# Side-chain swaps in a minibinder against tRNA-specific adenosine deaminase

Target, tRNA-specific adenosine deaminase from Alphaproteobacteria: MTVSNKYLSNKYIELALEEAARAAKRGEVPVGAVIVHGPTGKIIALGSNKVIEDKDPSAHAEVVAIRAACQILSSERLIDCDLYVTLEPCPMCAQLISFARIRRLYFSAHDEKGGGVENGPRVLHAKSCHHRPEIYGGIGAAAAEKLLKDFFQSKR

Starting minibinder, 63 residues: DPMDLMDFKVIEYYLKQSYGYDFDPKTKKFYNPKNPKAKIFKQDPKESAMDYLLRVMKELAKQ

Computed backbone of the complex, before any changes:
Amino acid sequence: MTVSNKYLSNKYIELALEEAARAAKRGEVPVGAVIVHGPTGKIIALGSNKVIEDKDPSAHAEVVAIRAACQILSSERLIDCDLYVTLEPCPMCAQLISFARIRRLYFSAHDEKGGGVENGPRVLHAKSCHHRPEIYGGIGAAAAEKLLKDFFQSKR
Amino acid sequence: DPMDLMDFKVIEYYLKQSYGYDFDPKTKKFYNPKNPKAKIFKQDPKESAMDYLLRVMKELAKQ
């Protein structure tokens, strides 16, 4: 097992989790995201939650990462890009992922309360959604869940 | 070399937009003009862009 997709997926999830941990240190909900150019495996952008820091309710990790990737690639479309995020995207971010034409969405923890992909309104399956990425949930879920649990317990 | 321009833009965007760094093209160093105690970053000559990014992320996590 010299080279495998599992090794590469673990690396990107680990980077997203590191971004999430940095968000927690800033008092943000600990969500991190990494955008990868699929054909080359190159990291294009990273993001973490900045809602409080930027005073911007839309500044979720996915928004931060997608905006960065679009600037770096000089395009509003991320057709060949995969998004790794530590928490199931909310409805806002799910629709943005569709607009950005993301090829594949990998997310770690499910979000039964605030999620919009496999829970809640399931935005990417709506009739109004004109582009749906391939969707893979649960990757690295245990580590992501622990980070979220620790963060919310510390806030009580 | 010619394919490393995208890798530089990734690191540049990350440091500038998330941490307030500037880049000095003469010395090839990233520095923080608002925090002189912040770590200065320069890519090592044989360091890949990926390893450079990972090193930058690790050092920033210590701050």

The site centred on the target's hydrophobic strand residues Ile43, Ile44 and Leu46, flanked by one helix bearing Leu15, Glu19 and Arg22 and another bearing Ala68, Gln71 and Ile72. The binder covered it with two helices and an N-terminal loop.

Every structure and outcome described here was computed rather than measured. Each variant was made from, and compared with, the parent sequence, meaning the best design up to that point. Swapped residues always belong to the binder.

## Variant 1

Methionine 3 was changed to glutamine and leucine 53 to phenylalanine. Met3, in the loop, had grazed target Lys42, while Leu53, in helix 2, had rested on target Ile43 and Leu46. The pair was predicted to strengthen binding greatly, and this became the parent sequence.

Gln3 made no lasting contact, and Phe53 kept only target Leu46. The binder shifted, however, so that its Leu5 met target Leu8 and formed a backbone-to-backbone hydrogen bond with target Ile43, while its Asp4 backbone bonded to target Lys42. This loop anchor may explain the gain, though neither swap was tested alone.

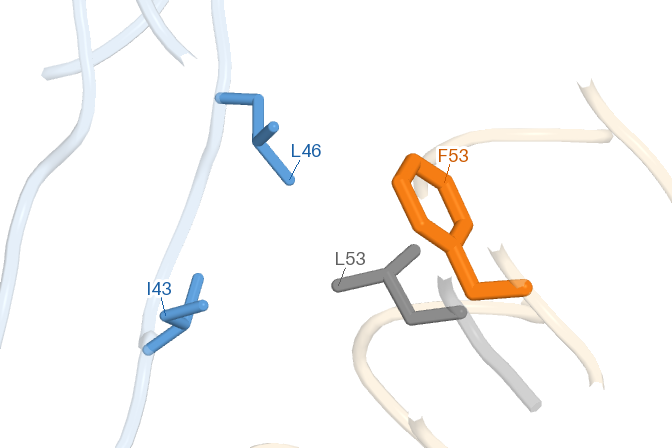
Leucine 53 to phenylalanine beside target Ile43 and Leu46, with the old side chain gray, the new one orange and target residues blue. Each close-up shows one of several predicted models, with close polar atoms joined by dashes; the discussion ignores those that don't recur across predictions.

## Variant 2

The swaps were glutamine 3 to phenylalanine, methionine 50 to tyrosine and lysine 58 to arginine. Only Met50, in helix 2, had held steady contacts, with target Leu15 and Ile43. Binding was predicted to weaken sharply.

Phe3 reached target Thr40, Tyr50 moved onto target Lys42 and hydrogen-bonded to the Ile43 backbone, and Arg58 stayed free. The binder shifted and lost its loop anchor, probably a greater cost than the new contacts repaid.

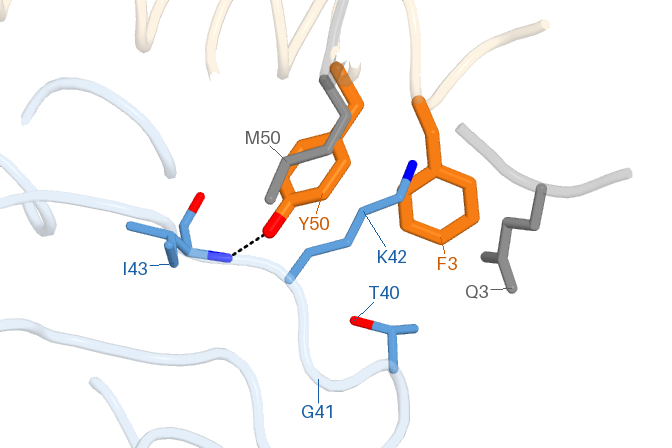
Methionine 50 to tyrosine and glutamine 3 to phenylalanine near target Thr40, Lys42 and Ile43, with the old binder overlaid on the new pose.

## Variant 3

Methionine 50 to tyrosine and lysine 58 to arginine were tried as a pair, again replacing the side chain that lay on target Leu15 and Ile43. They were predicted to weaken binding. Tyr50 took the same position as before, and the anchor was again lost. The milder decline suggested that Phe3 had added to the harm in variant 2.

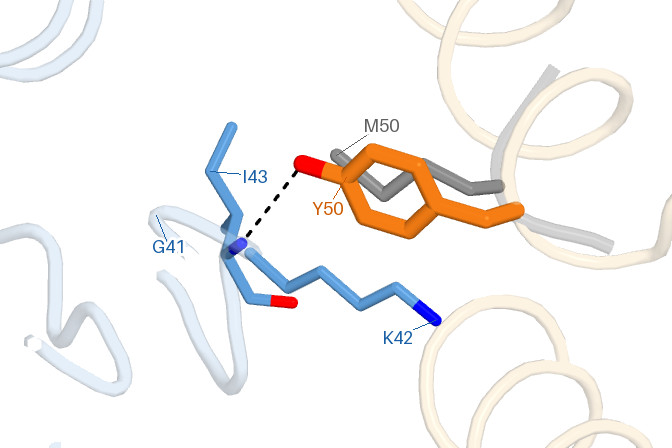
Methionine 50 to tyrosine near target Lys42 and Ile43, with the old binder overlaid on the new pose.

## Variant 4

Tyrosine 13 went to histidine, serine 18 to glutamate and phenylalanine 53 to methionine. In helix 1, Tyr13 had covered target Ala68, Gln71 and Ile72, and Ser18 had hydrogen-bonded to target Lys50. Phe53 had touched target Leu46. Predicted binding weakened severely. No reliable placement emerged, but replacing two large rings may have removed too much hydrophobic surface.

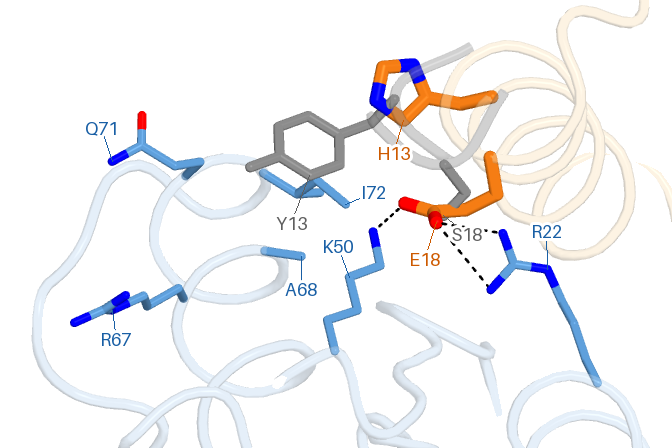
Tyrosine 13 to histidine and serine 18 to glutamate, with target Lys50, Ala68, Gln71 and Ile72.

## Variant 5

This variant changed valine 10 to alanine and tyrosine 19 to arginine, both in helix 1. Val10 had sat against target Ile44, and Tyr19 had brushed target Arg22. A large weakening of binding was predicted, and the complex could not be modelled with confidence. Alanine may have left a gap, and arginine may have repelled target Arg22.

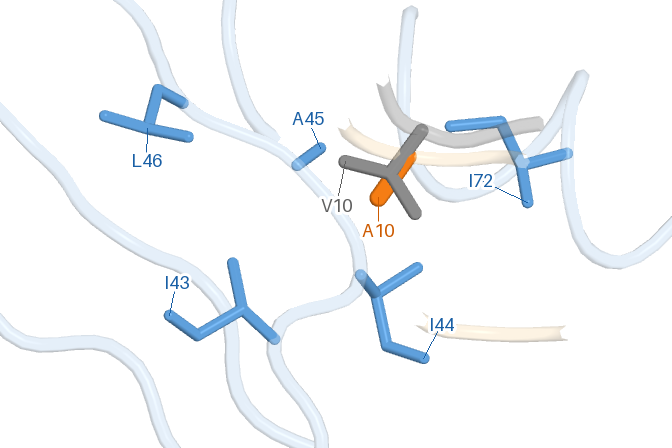
Valine 10 to alanine beside target Ile43, Ile44 and Ile72.

## Variant 6

Tyrosine 13 to phenylalanine was paired with methionine 50 to tyrosine. Tyr13 had lain on target Ala68, Gln71 and Ile72, and Met50 on target Leu15 and Ile43. The combination was predicted to weaken binding. Phe13 kept all three contacts without the hydroxyl, so the likelier cause was the shifted pose, with Tyr50 on target Lys42 and the anchor gone.

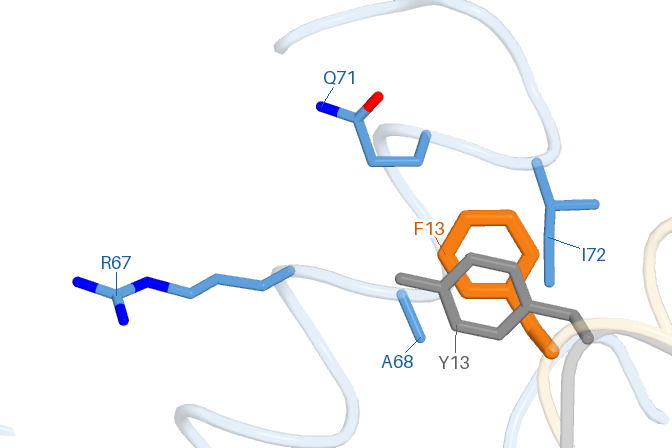
Tyrosine 13 to phenylalanine against target Ala68, Gln71 and Ile72.

## Variant 7

Helix 2 took three swaps: methionine 50 to tyrosine, phenylalanine 53 to leucine and lysine 58 to arginine. The first two positions had together covered target Leu15, Ile43 and Leu46. Binding was predicted to weaken greatly, with no dependable pose. Only Leu53 separated this from the less damaging variant 3, which argued for the larger phenylalanine over target Leu46.

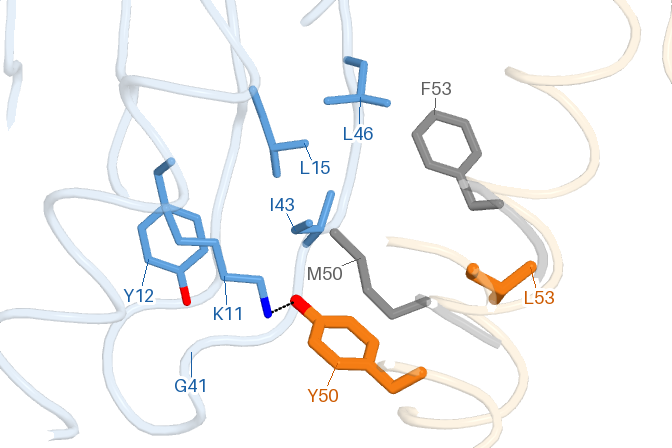
Methionine 50 to tyrosine and phenylalanine 53 to leucine near target Leu15, Ile43 and Leu46.

## Variant 8

Glutamine 3 to phenylalanine joined tyrosine 13 to phenylalanine and methionine 50 to tyrosine. Gln3 had been free, Tyr13 had faced the target's Ile72 helix, and Met50 had touched target Leu15 and Ile43. The set was predicted to weaken binding substantially.

Phe13 and Tyr50 sat as in variant 6, again without the anchor. Phe3 reached target His37 and Thr40, yet adding it deepened the decline, which the contacts did not explain.

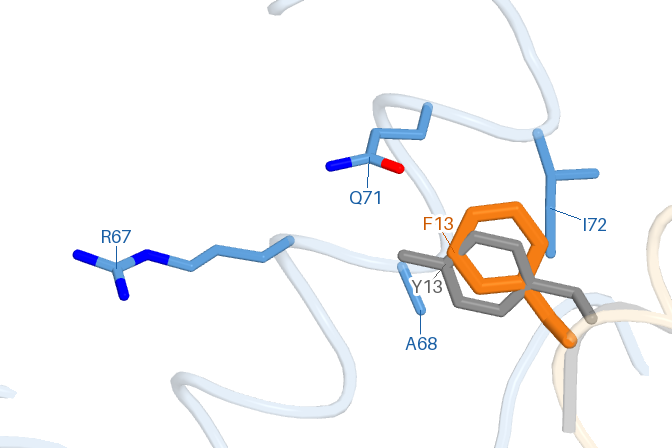
Tyrosine 13 to phenylalanine with target Arg67, Ala68, Gln71 and Ile72.

## Variant 9

Valine 10, on target Ile44, was changed to isoleucine, and methionine 50, on target Leu15 and Ile43, to glutamate. The prediction was for much weaker binding. Ile10 added a contact with target Lys42, but Glu50 merely skimmed target Lys11, and the anchor was lost as the binder moved. A carboxylate probably suited methionine's hydrophobic patch poorly.

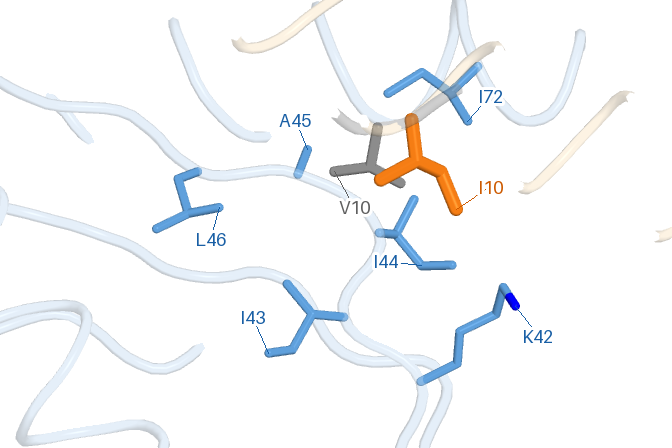
Valine 10 to isoleucine beside target Lys42 and Ile44.

## Variant 10

Valine 10 went to leucine, serine 18 to glutamine and phenylalanine 53 to valine. They had contacted target Ile44, Lys50 and Leu46, respectively. These swaps were predicted to weaken binding markedly. The binder's position was uncertain, but leucine may have crowded the strand while valine fell short of target Leu46.

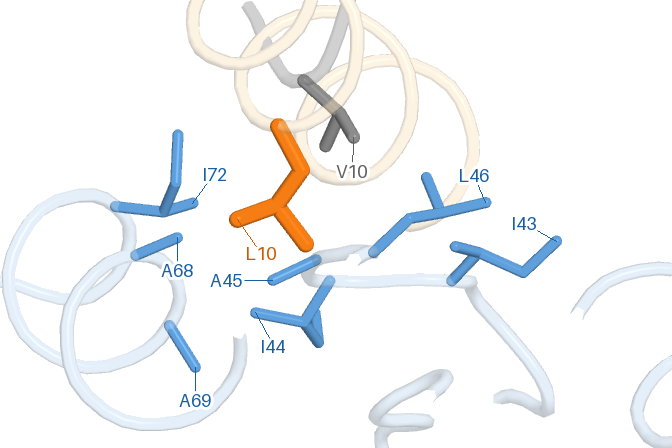
Valine 10 to leucine near target Ile44 and Ile72, with the variant overlaid on the parent's pose.

## Variant 11

The swaps were leucine 5 to tyrosine, tyrosine 13 to arginine and leucine 54 to glutamate. Leu5 had nestled among target Leu8, Lys11 and Ile43, Tyr13 had covered the target's Ile72 helix, and Leu54 had grazed target Leu15. Predicted binding weakened steeply, leaving no trustworthy pose. Extra bulk at the anchor or new charges near hydrophobic surfaces could have been responsible.

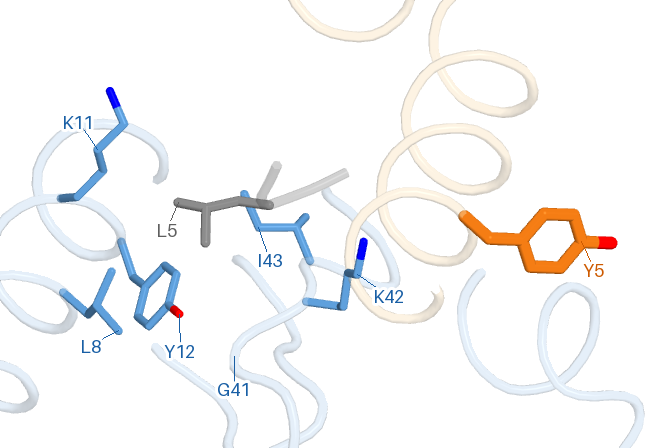
Leucine 5 to tyrosine among target Leu8, Lys11 and Ile43, with the variant overlaid on the parent's pose.

## Variant 12

In helix 1, lysine 9 and valine 10 were each changed to leucine, and serine 18 to glutamate. Lys9 had leaned on target Ile72 and hydrogen-bonded to its backbone, Val10 had touched target Ile44, and Ser18 had bonded to target Lys50. Binding was predicted to weaken greatly. Without a reliable pose, lost hydrogen bonds and a poorly fitting Leu10 remained only possible causes.

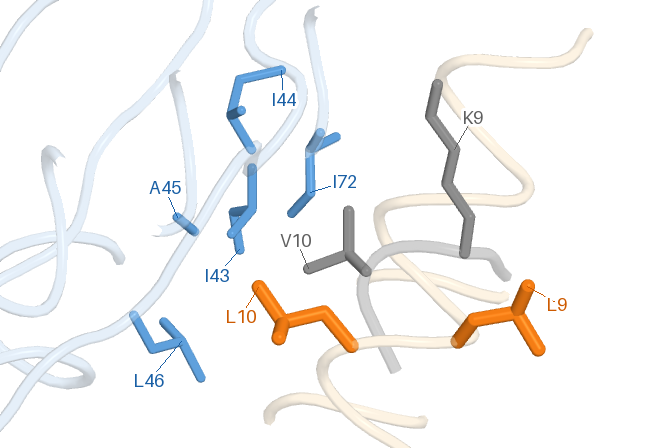
Valine 10 to leucine and lysine 9 to leucine near target Ile44 and Ile72.

## Variant 13

Leucine 5 to serine came with glutamine 17 to leucine. Leu5 had held the loop against target Leu8, Lys11 and Ile43, whereas Gln17, in helix 1, had scarcely reached target Lys50. The pair was predicted to weaken binding severely. The binder could not be placed confidently, perhaps because a small polar serine could not secure the loop.

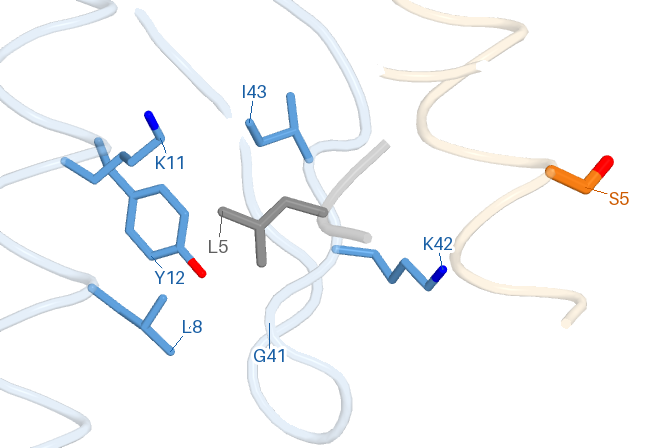
Leucine 5 to serine among target Leu8, Lys11 and Ile43, with the variant overlaid on the parent's pose.

## Variant 14

Tyrosine 13 went to tryptophan, methionine 50 to tyrosine and methionine 57 to tryptophan. Tyr13 had lain on the target's Ile72 helix, Met50 on target Leu15 and Ile43, and Met57, in helix 2, on target Arg22. Much weaker binding was predicted, with no clear pose. Three enlarged side chains may have been more than the interface could accommodate.

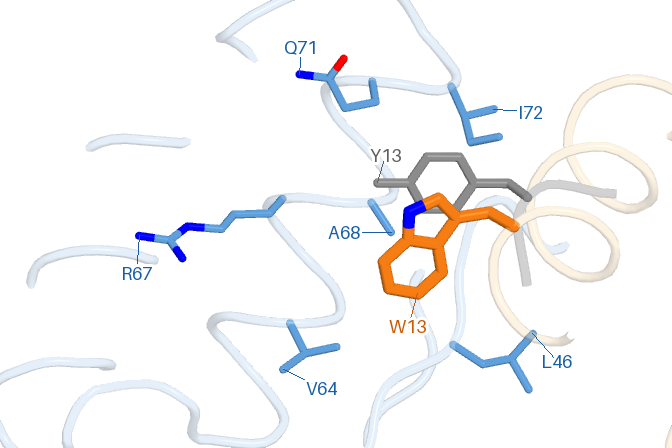
Tyrosine 13 to tryptophan near target Ala68, Gln71 and Ile72, with the variant overlaid on the parent's pose.

## Variant 15

Tyrosine 13 to phenylalanine and methionine 50 to tyrosine were combined with glutamine 43 to tyrosine. Tyr13 had covered target Ala68, Gln71 and Ile72, and Met50 target Leu15 and Ile43. The binder's Gln43, in a loop, had lacked a steady target partner. The variant was predicted to strengthen binding and became the parent sequence.

Phe13 kept its contacts, and Tyr50 now lay across target Lys11, Leu15 and Ile43. Binder Leu5 stayed anchored, although the Asp4 bond was lost. Tyr43 was the only difference from variant 6, so it accounted for the reversal. It made no steady target contact and may have acted through the binder's own fold.

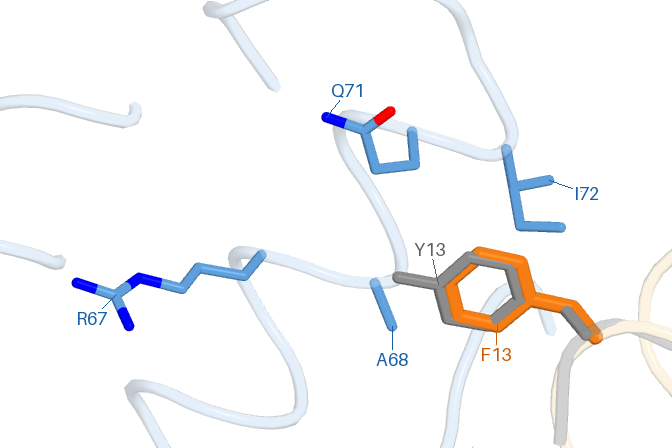
Tyrosine 13 to phenylalanine beside target Ala68, Gln71 and Ile72.

## Variant 16

Glutamine 3 was changed to phenylalanine and leucine 5 to glutamate. Gln3 had been free, while Leu5 had touched target Leu8 and Lys11 and paired with the target's Ile43 backbone. Binding was predicted to weaken sharply. Neither new residue engaged the target in the shifted pose. Binder Asp4 gained a salt bridge to target Lys42, apparently too little to replace the anchor.

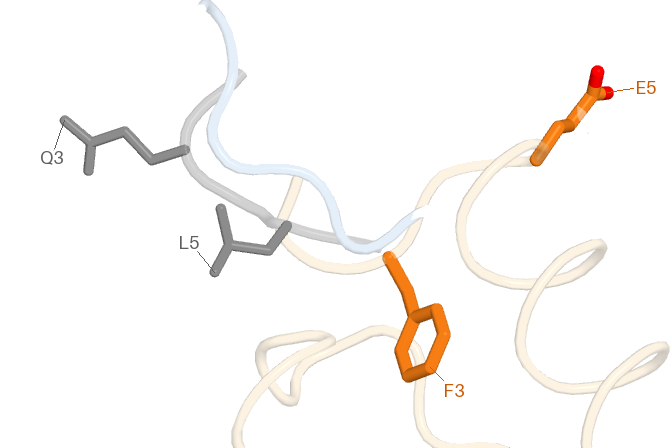
Leucine 5 to glutamate and glutamine 3 to phenylalanine, with the old binder overlaid on the new pose and no target residue near enough to draw.

## Variant 17

The swaps were glutamine 3 to phenylalanine, leucine 5 to serine and phenylalanine 13 to leucine. Gln3 had been free, Leu5 anchored by target Leu8, Lys11 and Ile43, and Phe13 seated on target Ala68, Gln71 and Ile72. Together they were predicted to weaken binding greatly.

Leu13 retained those three partners and Phe3 found target His37 and Lys42, but Ser5 came away as the binder shifted. The lost anchor was again the likeliest cause.

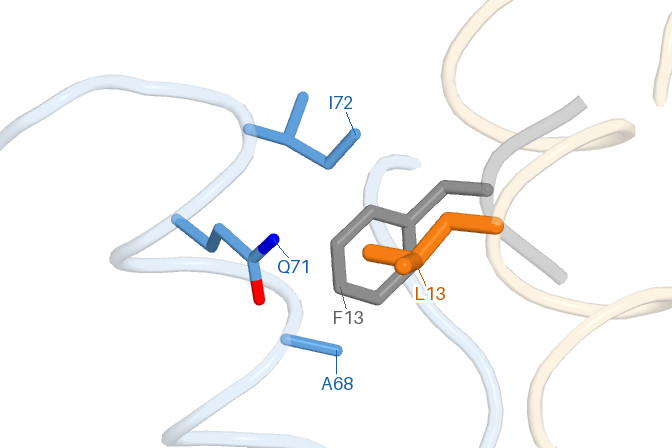
Phenylalanine 13 to leucine against target Ala68, Gln71 and Ile72.

## Variant 18

Methionine 57 to phenylalanine accompanied glutamine 3 to phenylalanine and leucine 5 to glutamate. Met57 had rested on target Arg22, Gln3 had been free, and Leu5 had gripped target Leu8 and Lys11. Predicted binding weakened by a wide margin.

Phe57 spread over target Leu15, Glu18, Glu19, Arg22 and Leu46, but Phe3 and Glu5 held no contacts. Broader packing in helix 2 seemingly could not offset losing the anchor.

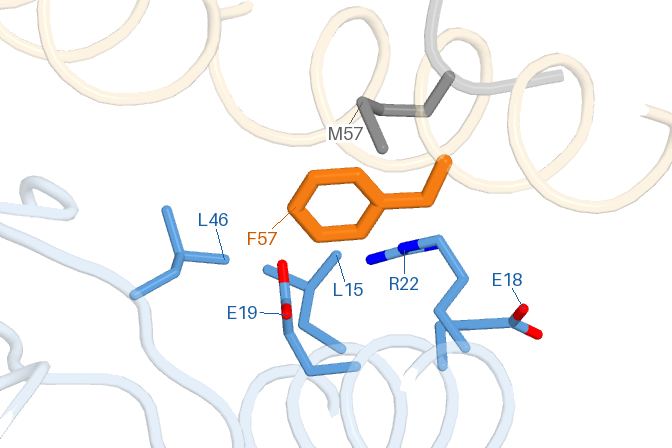
Methionine 57 to phenylalanine with target Leu15, Glu19, Arg22 and Leu46.

## The resulting design

Variant 15 was the best overall and was predicted to bind far more strongly than the start. It carried Gln3 and Phe53 from variant 1, plus Phe13, Tyr43 and Tyr50.

Final sequence: DPQDLMDFKVIEFYLKQSYGYDFDPKTKKFYNPKNPKAKIFKYDPKESAYDYFLRVMKELAKQ

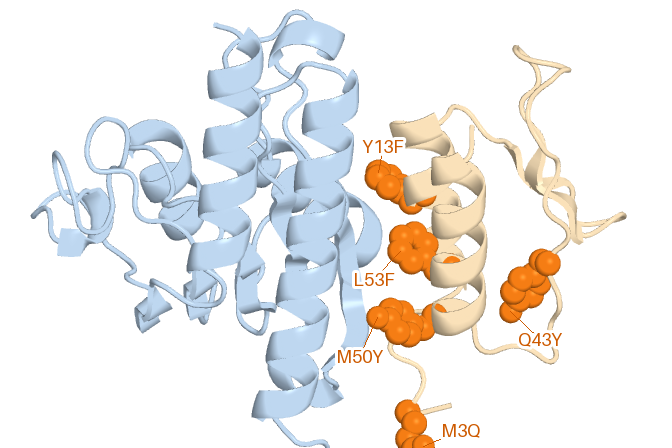
The final complex, with the target pale blue, the binder pale orange and side chains that differ from the start as orange spheres.

## What this target wants from a binder

The predictions favored hydrophobic cover for the target's strand, with binder Leu5 against target Leu8 and Lys11 and its backbone paired with target Ile43. Every variant that lost this anchor or replaced Leu5 fared worse, although each carried several swaps. Nearby, binder Met6 covered target Ile43 and binder Asp7 formed a salt bridge with target Lys42.

In helix 1, the favored design put compact Val10 on target Ile44, Lys9 on target Ile72, and a six-membered aromatic ring at position 13 over target Ala68, Gln71 and Ile72. Binder Tyr14, never varied, hydrogen-bonded to target Glu19. In helix 2, the predictions favored Phe53 on target Leu46 and retained Met57 on target Arg22. Position 50 suited a side chain able to pack against target Leu15 and Ile43: methionine, or tyrosine when binder Tyr43 was also present.

The predictions argued against phenylalanine at 3, leucine at 53 and Tyr50 without Tyr43. On the looser evidence of combined swaps, they also disfavored polar or bulky residues at 5, resizing Val10, and charges at 13, 50 or 54.